Side-chain swaps in a minibinder against a Microcystis PEP-CTERM protein

The target is a PEP-CTERM protein-sorting domain-containing protein from Microcystis.

Target sequence: MKNWTLALALGAAATTTMIGFGVNPASAGTLTWNFSFDIDTNLLPPSNPDYTPSPTPVTGTFITEDTLSTSLVVPGFTGYKVLSITGTQGTEPITALVDQGTGSTTLLTSGLTNDNLFNPANIVPVGGVGAFSAGGLAYIEDGEEYRLLYDQGTYMGCLTPCVPVQNLRLVPEPSSTAGLLAIGSFGALGAASTLKRKLKSSKTSENETTKVG

Starting binder: MSSERENLRLYVNYELPDGRETFGIVDLEAAPDDIDEILDAVRESARERDARPYQAITHFPDVNEALYQRLQQ

The predicted pose of the binder on its target:
């Protein structure tokens, strides 16, 4: 198992310029999207366990394919397939994507499963089409499945029940370094991102006080 | 609800006969002052879907609590 790191570095050095395109297009194909939105959980009745006194903010990052896919759930919907999601929902971390087509159809949506497609061109809806389908994106937050969807002219955030979502938007990367730079250099993500981090000691020497903040 | 000359939009949560959940949108052309008129519209929308309404949400929090309490009765 050793040397996968070496193999990665060797592959990156040996093939970066050569196979970045013609010979290895499948490994080049990801984009990074920083997102934010608010879930109107403050409009829930207090007896609902998801009630909060203020909207629940959600911020995070999608990693997607760089080519459009057609939904198998909502005919005619196209978007970039989400490959991973990270972030924070309220005070809880978003820890995983729910695999495409495996999301709950009982408690979260009107019988539709998740297609995990994201169309950034439709964040402001165009012709009744939003950035997500009515099947939407499903993810795990602290062990619970959540769904973000667009249906009937509105964005909705769903656990039990669905409530409106406000302020869906992208926050562009300041330099595209977090995702697009890695794509441009290697067509592979890991090494460039790690290298850029420049490792501020996360150990005892630098308590959390040095996190810029 | 104060001075509503605009449409009132409601997001209604339903339970279907098979136990699945869905939502719908009910738009009223002039925001009613009477919560009973809102409830009538919510219940009508539920009948059209063969569903049970259990929650209705507007952008007016005080109305949402009252609507919820009425829908539980």
């Amino acid at each position: 198992m050793k040397n996968w790191t070496l193999a990665l570095a060797l592959g990156a050095a040996a093939t970066t310029t050569m196979i970045g395109f013609g010979v290895n297009p499948a490994s080049a194909g990801t984009l990074t999207w920083n997102f934010s939105f608010d879930i109107d959980t403050n409009l829930l009745p207090p007896s609902n366990p998801d009630y909060t006194p203020s909207p629940t903010p959600v911020t995070g990052t999608f990693i997607t394919e760089d080519t459009l896919s057609t939904s198998l759930v909502v005919p005619g919907f196209t978007g970039y397939k989400v490959l991973s999601i990270t972030g924070t929902q309220g005070t809880e971390p978003i820890t995983a994507l729910v695999d495409q087509g495996t999301g709950s159809t009982t408690l979260l949506t009107s019988g539709l499963t998740n297609d995990n497609l994201f169309n950034p061109a439709n964040i402001v809806p165009v012709g009744g089409v939003g950035a997500f389908s009515a099947g939407g994106l499903a993810y795990i937050e602290d062990g619970e499945e959540y769904r973000l969807l667009y249906d009937q002219g509105t964005y909705m955030g769903c656990l039990t029940p669905c409530v409106p979502v406000q302020n869906l938007r992208l926050v562009p990367e300041p330099s595209s370094t977090a995702g697009l730079l890695a794509i441009g250099s290697f067509g592979a993500l890991g090494a460039a991102s790690t290298l850029k981090r420049k490792l501020k000691s996360s150990k005892t020497s630098e308590n959390e006080t040095t996190k810029v903040g | 609800m104060s001075s509503e000359r605009e449409n009132l939009r409601l997001y209604v949560n339903y339970e279907l006969p098979d136990g699945r959940e869905t939502f719908g949108i009910v738009d009223l052309e002039a925001a009613p002052d009477d919560i009973d008129e809102i409830l009538d519209a919510v219940r009508e929308s539920a009948r059209e879907r063969d569903a049970r309404p259990y929650q209705a949400i507007t952008h007016f929090p005080d109305v949402n609590e009252a609507l919820y309490q009425r829908l539980q009765q």

Nothing here was measured; all structures and effects on binding are computed predictions.

1. The first mutant is F23M/Y68I. Binder F23, in strand 2, lies against target L149, D151, M156 and C162, and its backbone hydrogen-bonds to Q152. Binder Y68, in helix 2, rests on target P45. Predicted affinity falls sharply, and the starting binder remains the working design. The mutant cannot be placed reliably on the target. Losing either aromatic ring could be responsible.

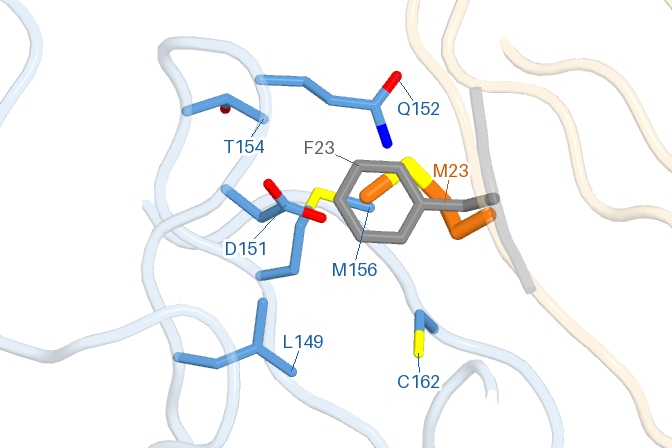
F23M laid onto the earlier pose near target L149, D151, M156 and C162, with the old side chain gray, the new one orange and target residues blue. Dashes in these pictures mark polar contacts in a single prediction; a bond that most other predictions lack is treated as absent in the text.

2. Y11M replaces a tyrosine in binder strand 1 that covers target T154, M156 and P164. Computed binding drops steeply, and no dependable complex emerges. Methionine is hydrophobic, but its flexible chain probably cannot replace a broad, flat ring on this patch.

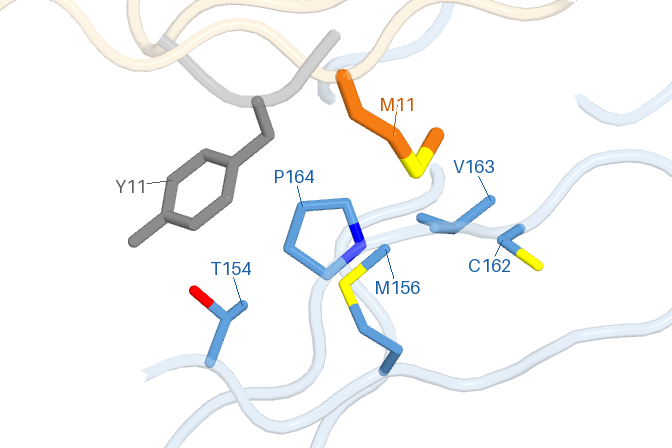
Y11M with target T154, M156 and P164.

3. Q55L changes a glutamine in binder strand 3 that touches target P45. Predicted binding is improved, and this mutant becomes the working design. L55 keeps P45 and reaches target P161, while binder N13 gains packing against target C162. Leucine likely suits the nonpolar proline rings better than a polar amide does.

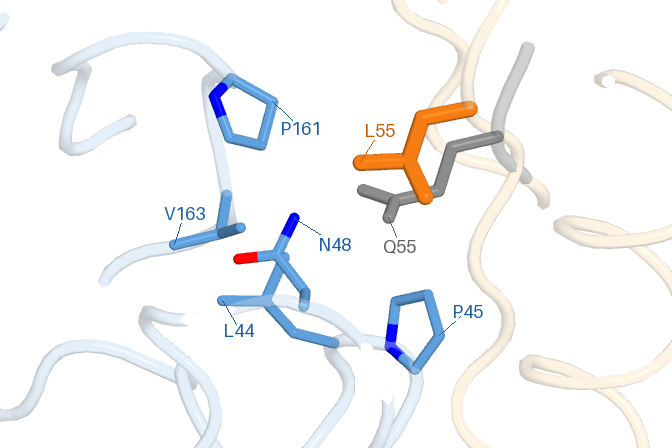
Q55L with target L44, P45 and P161.

4. Y11R/F23P swaps two binder aromatics. In the working design Y11 contacts target M156 and P164, while F23 contacts M156 and Q152, bonding to the latter through its backbone. The mutant underperforms badly in silico, and its placement is uncertain. Arginine brings charge to a largely nonpolar patch, and proline lacks the backbone NH used in strand pairing; either could contribute.

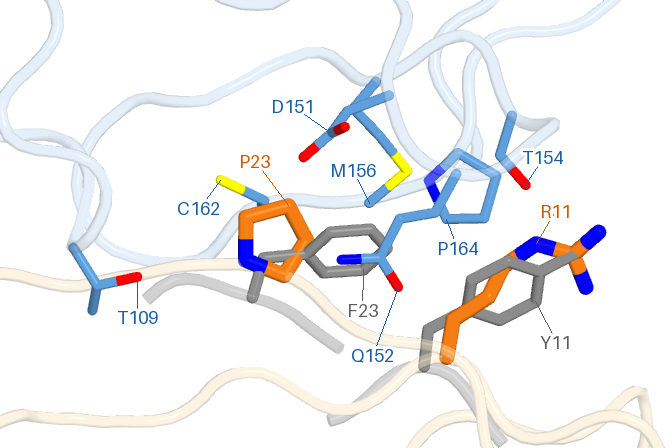
Y11R/F23P with target Q152, M156 and P164.

5. N13K alters a residue in binder strand 1 that sits against target P161 and C162 and hydrogen-bonds to the C162 backbone. The swap is expected to reduce affinity greatly. No reliable binding mode is found, perhaps because a long, charged lysine cannot reproduce the close fit of a short amide.

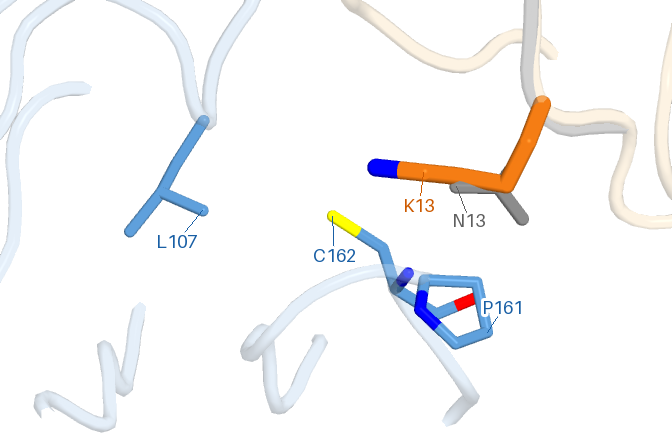
N13K laid onto the earlier pose near target L107, P161 and C162.

6. N13D/F23M combines swaps at binder N13, which touches target P161 and C162, and F23, which touches target Q152 and M156. Predicted affinity falls a long way. D13 retains P161 and the bond to the C162 backbone but stops packing against C162. M23 contacts M156 and C162 but loses Q152. Binder Y11 and Y54 also part from target M156 and P161, respectively. A partly buried charge or the missing ring could be the cause.

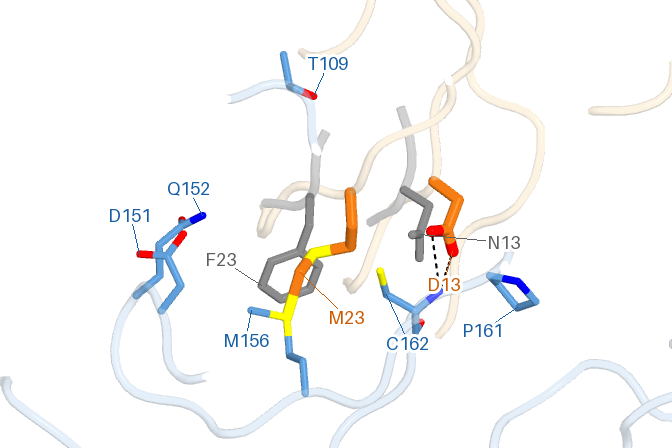
N13D/F23M with target Q152, M156, P161 and C162.

7. F23P alone removes the binder ring that meets target Q152 and M156. Computed binding goes down. The binder shifts, leaving P23 against M156 and C162 with no bond to Q152, and binder Y11 and I57 lose target M156 and V163, respectively. Proline probably both distorts the strand and covers less surface. The loss is milder than in mutant 4, suggesting that Y11R added harm there.

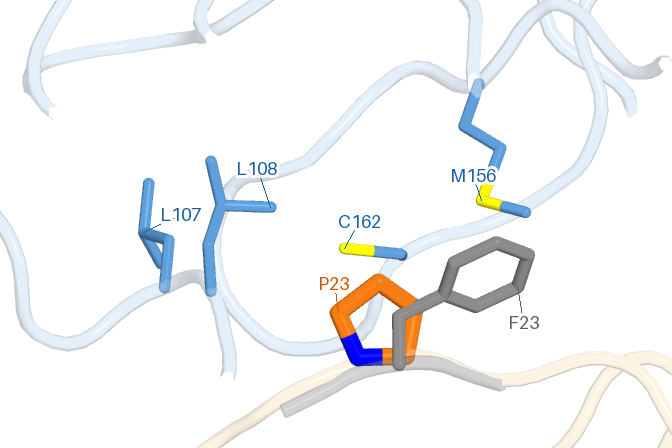
F23P near target L107, L108, M156 and C162, with the old binder laid onto the new pose.

8. The next mutant is E21Q/D62E/N64S. Binder E21, in strand 2, pairs backbone to backbone with target T106. In helix 2, D62 has no lasting target contact, and N64 hydrogen-bonds to the backbone of target L43. The mutant outperforms the working design in silico and replaces it. Q21 pairs with target T109, S64 keeps the L43 bond and adds P45, and E62 still makes no consistent contact. Binder L16 and I57 gain target T109 and L44, respectively. A closer fit along both target segments may explain the gain, but no single swap can be credited.

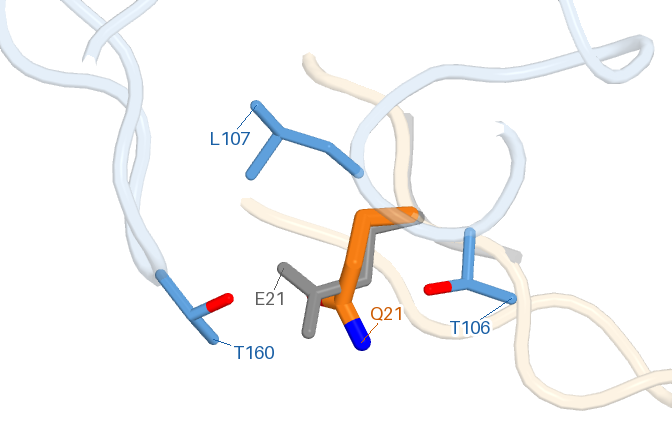
E21Q near target T106, L107 and T160, with the old binder laid onto the new pose.

9. T58S/S64A trims two binder side chains. T58, in a loop, only grazes target L43, while S64 bonds to the L43 backbone and touches P45. Predicted affinity rises, and both swaps enter the working design. S58 now pairs backbone to backbone with L43, and neighboring H59 settles against that leucine. A64 keeps P45 without the hydrogen bond, while binder F23 loses target L149 and E65 loses P45. Smaller side chains may together let the loop approach L43, exchanging a side-chain bond for main-chain pairing.

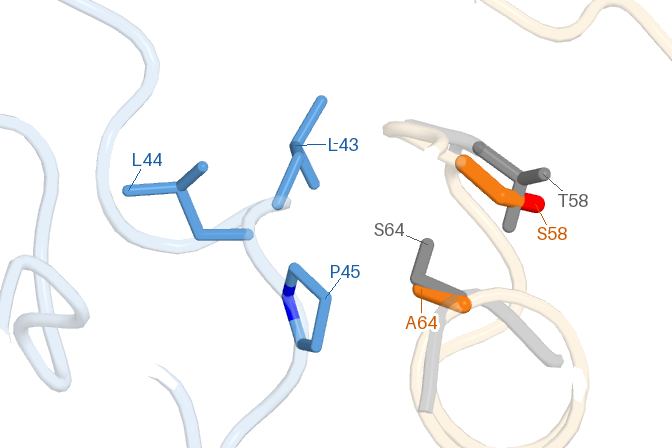
T58S/S64A with target L43, L44 and P45.

10. L55K/E65R introduces positive charge at two binder sites. L55 nestles among target L44, P45 and P161; E65, in helix 2, touches target P46 and S47 and hydrogen-bonds to the serine's side chain and backbone. Predicted binding is severely reduced, with no trustworthy pose. Lysine seems ill suited to the nonpolar site where leucine helped, and arginine cannot accept hydrogen bonds as glutamate does, though their effects are not separated.

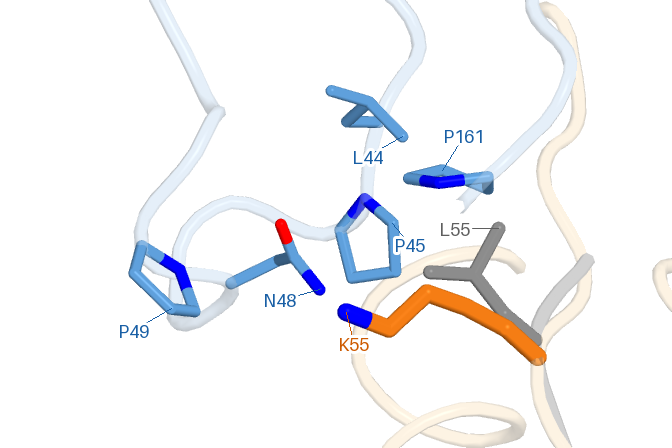
L55K laid onto the earlier pose near target L44, P45 and P161.

11. P61W enlarges a residue early in binder helix 2 that just brushes target P46. Computed binding goes down sharply. W61 does lie against P46, but the binder moves and F23 loses its packing on target D151 and Q152. The bulky indole may gain its local contact by displacing the rest of the interface.

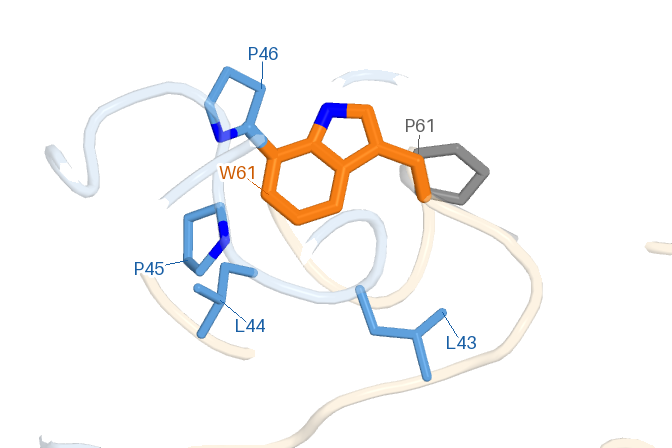
P61W near target L43, L44, P45 and P46, with the old binder laid onto the new pose.

12. Q21S/F23Y/Y68S spans the binder's interface. Q21 pairs with the backbones of target T106 and T109; F23 contacts target D151, Q152, M156 and C162; Y68 lies against target P45 and N48 and hydrogen-bonds to N48. These swaps are expected to reduce affinity. S21 keeps only T109, and S68 only P45. Y23 gains L149 and a bond to the D151 backbone but no longer packs against D151 or Q152. Binder Y11, Y54 and L55 lose target T154, P161 and L44, respectively. The scattered losses probably outweigh the new bond, leaving the merit of F23Y itself unresolved.

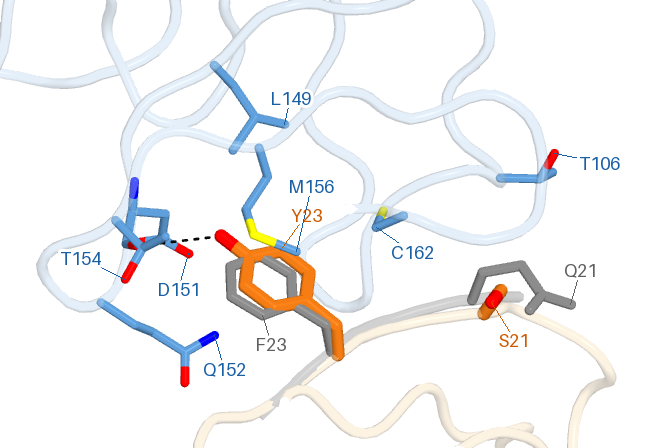
Q21S/F23Y with target T106, L149, D151, Q152, M156 and C162.

13. Y68P replaces the binder tyrosine that spans target P45 and N48. Predicted affinity falls steeply. P68 keeps P45 but loses N48, and the binder repositions. Binder T22, F23 and I25 make new contacts with target T109, L149 and Q152, respectively, but F23 stops packing against Q152, and L55 and I57 both leave target L44. Proline lacks tyrosine's reach and probably disturbs helix 2 as well.

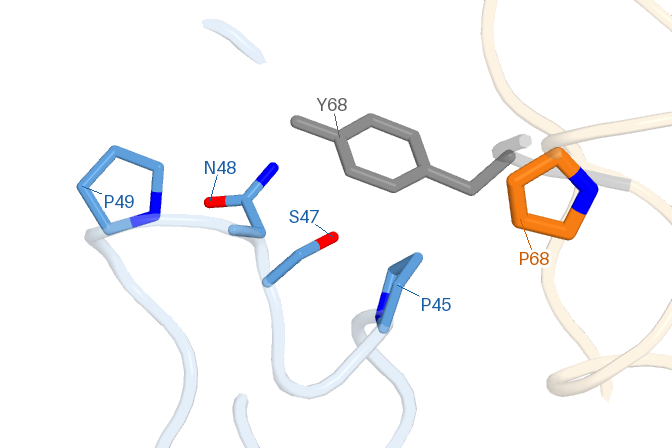
Y68P with target P45, S47, N48 and P49.

14. Q21A/E65D shortens binder Q21, paired with target T106 and T109, and E65, which touches target P46 and bonds to S47. The mutant underperforms by a wide margin in silico. Yet A21 keeps its backbone pairing, and D65 keeps P46 and the bonds to S47, losing only its packing against the serine. Binder Y68 gains target S47, while Y54 loses P161. These modest changes do not explain so large a drop.

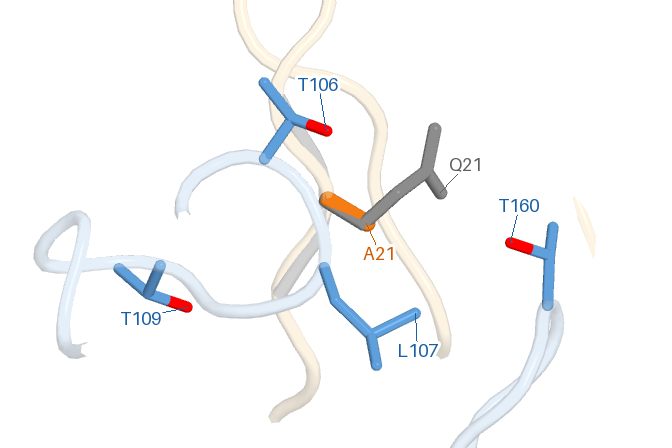
Q21A with target T106, L107 and T109.

15. G24Y adds a ring to binder strand 2, where glycine scarcely reaches target Q152. Predicted binding is essentially unchanged, and the swap is not kept. Y24 hardly meets Q152 either, although binder I25 gains a backbone hydrogen bond to it. Because side chains alternate along a strand, the ring probably points away from the surface that F23 engages.

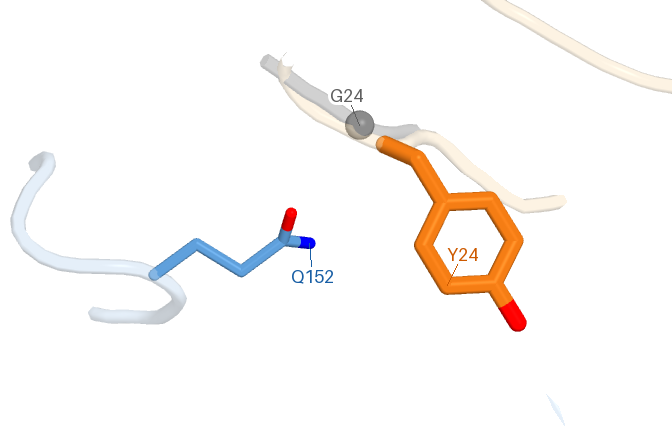
G24Y with target Q152.

16. N13W puts an indole in place of the binder amide that fits against target P161 and C162 and bonds to the C162 backbone. Computed binding drops greatly, and the model finds no credible pose. Together with the lysine and aspartate mutants, this suggests a site that prefers a small, neutral, polar side chain.

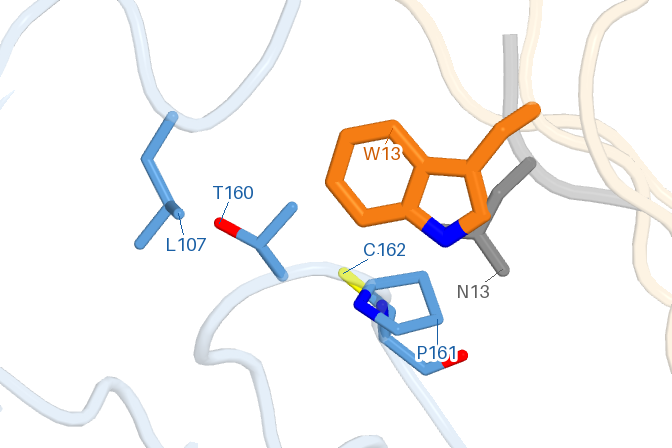
N13W with target L107, T160, P161 and C162.

The best design overall is mutant 9, which carries E21Q/Q55L/T58S/D62E/N64A relative to the start. Its predicted binding is greatly improved, and its interface is modelled with confidence.

Final binder: MSSERENLRLYVNYELPDGRQTFGIVDLEAAPDDIDEILDAVRESARERDARPYLAISHFPEVAEALYQRLQQ

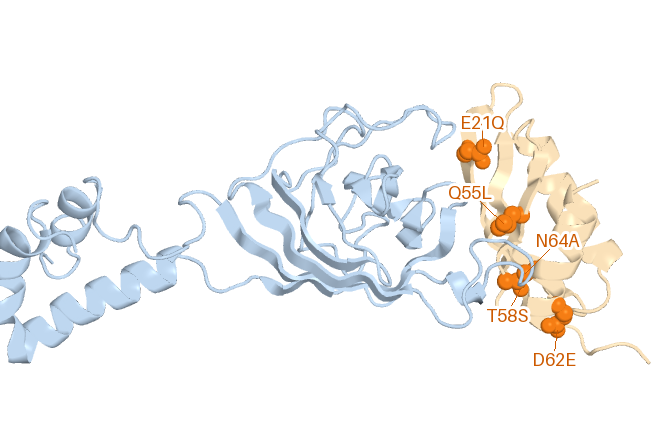
The final complex, with the target pale blue, the binder pale orange and side chains that differ from the start as orange spheres.

The predictions favor a binder that covers the target's nonpolar patch around M156 and P161–P164 while holding the L43–N48 and T106–T109 segments. On that patch, they favor aromatic rings at binder positions 11 and 23 and a short, neutral amide at 13, bonded to the C162 backbone. Leucine at binder 55 bridges target L44, P45 and P161, with I57 adding hydrophobic contact to L43, L44, V163 and P164.

Backbone bonds hold the edges: binder Q21 to target T106 and T109, F23 to Q152, and S58 to L43. Small residues at binder 58 and 64 are favored as a pair, and E65 and Y68 supply hydrogen bonds to target S47 and N48. The predictions argue against proline at binder 23 or 68, bulk at 13 or 61, and loss of the ring at 11. Charged replacements at 11, 13 or 55 also look unfavorable, though only N13K was tried alone.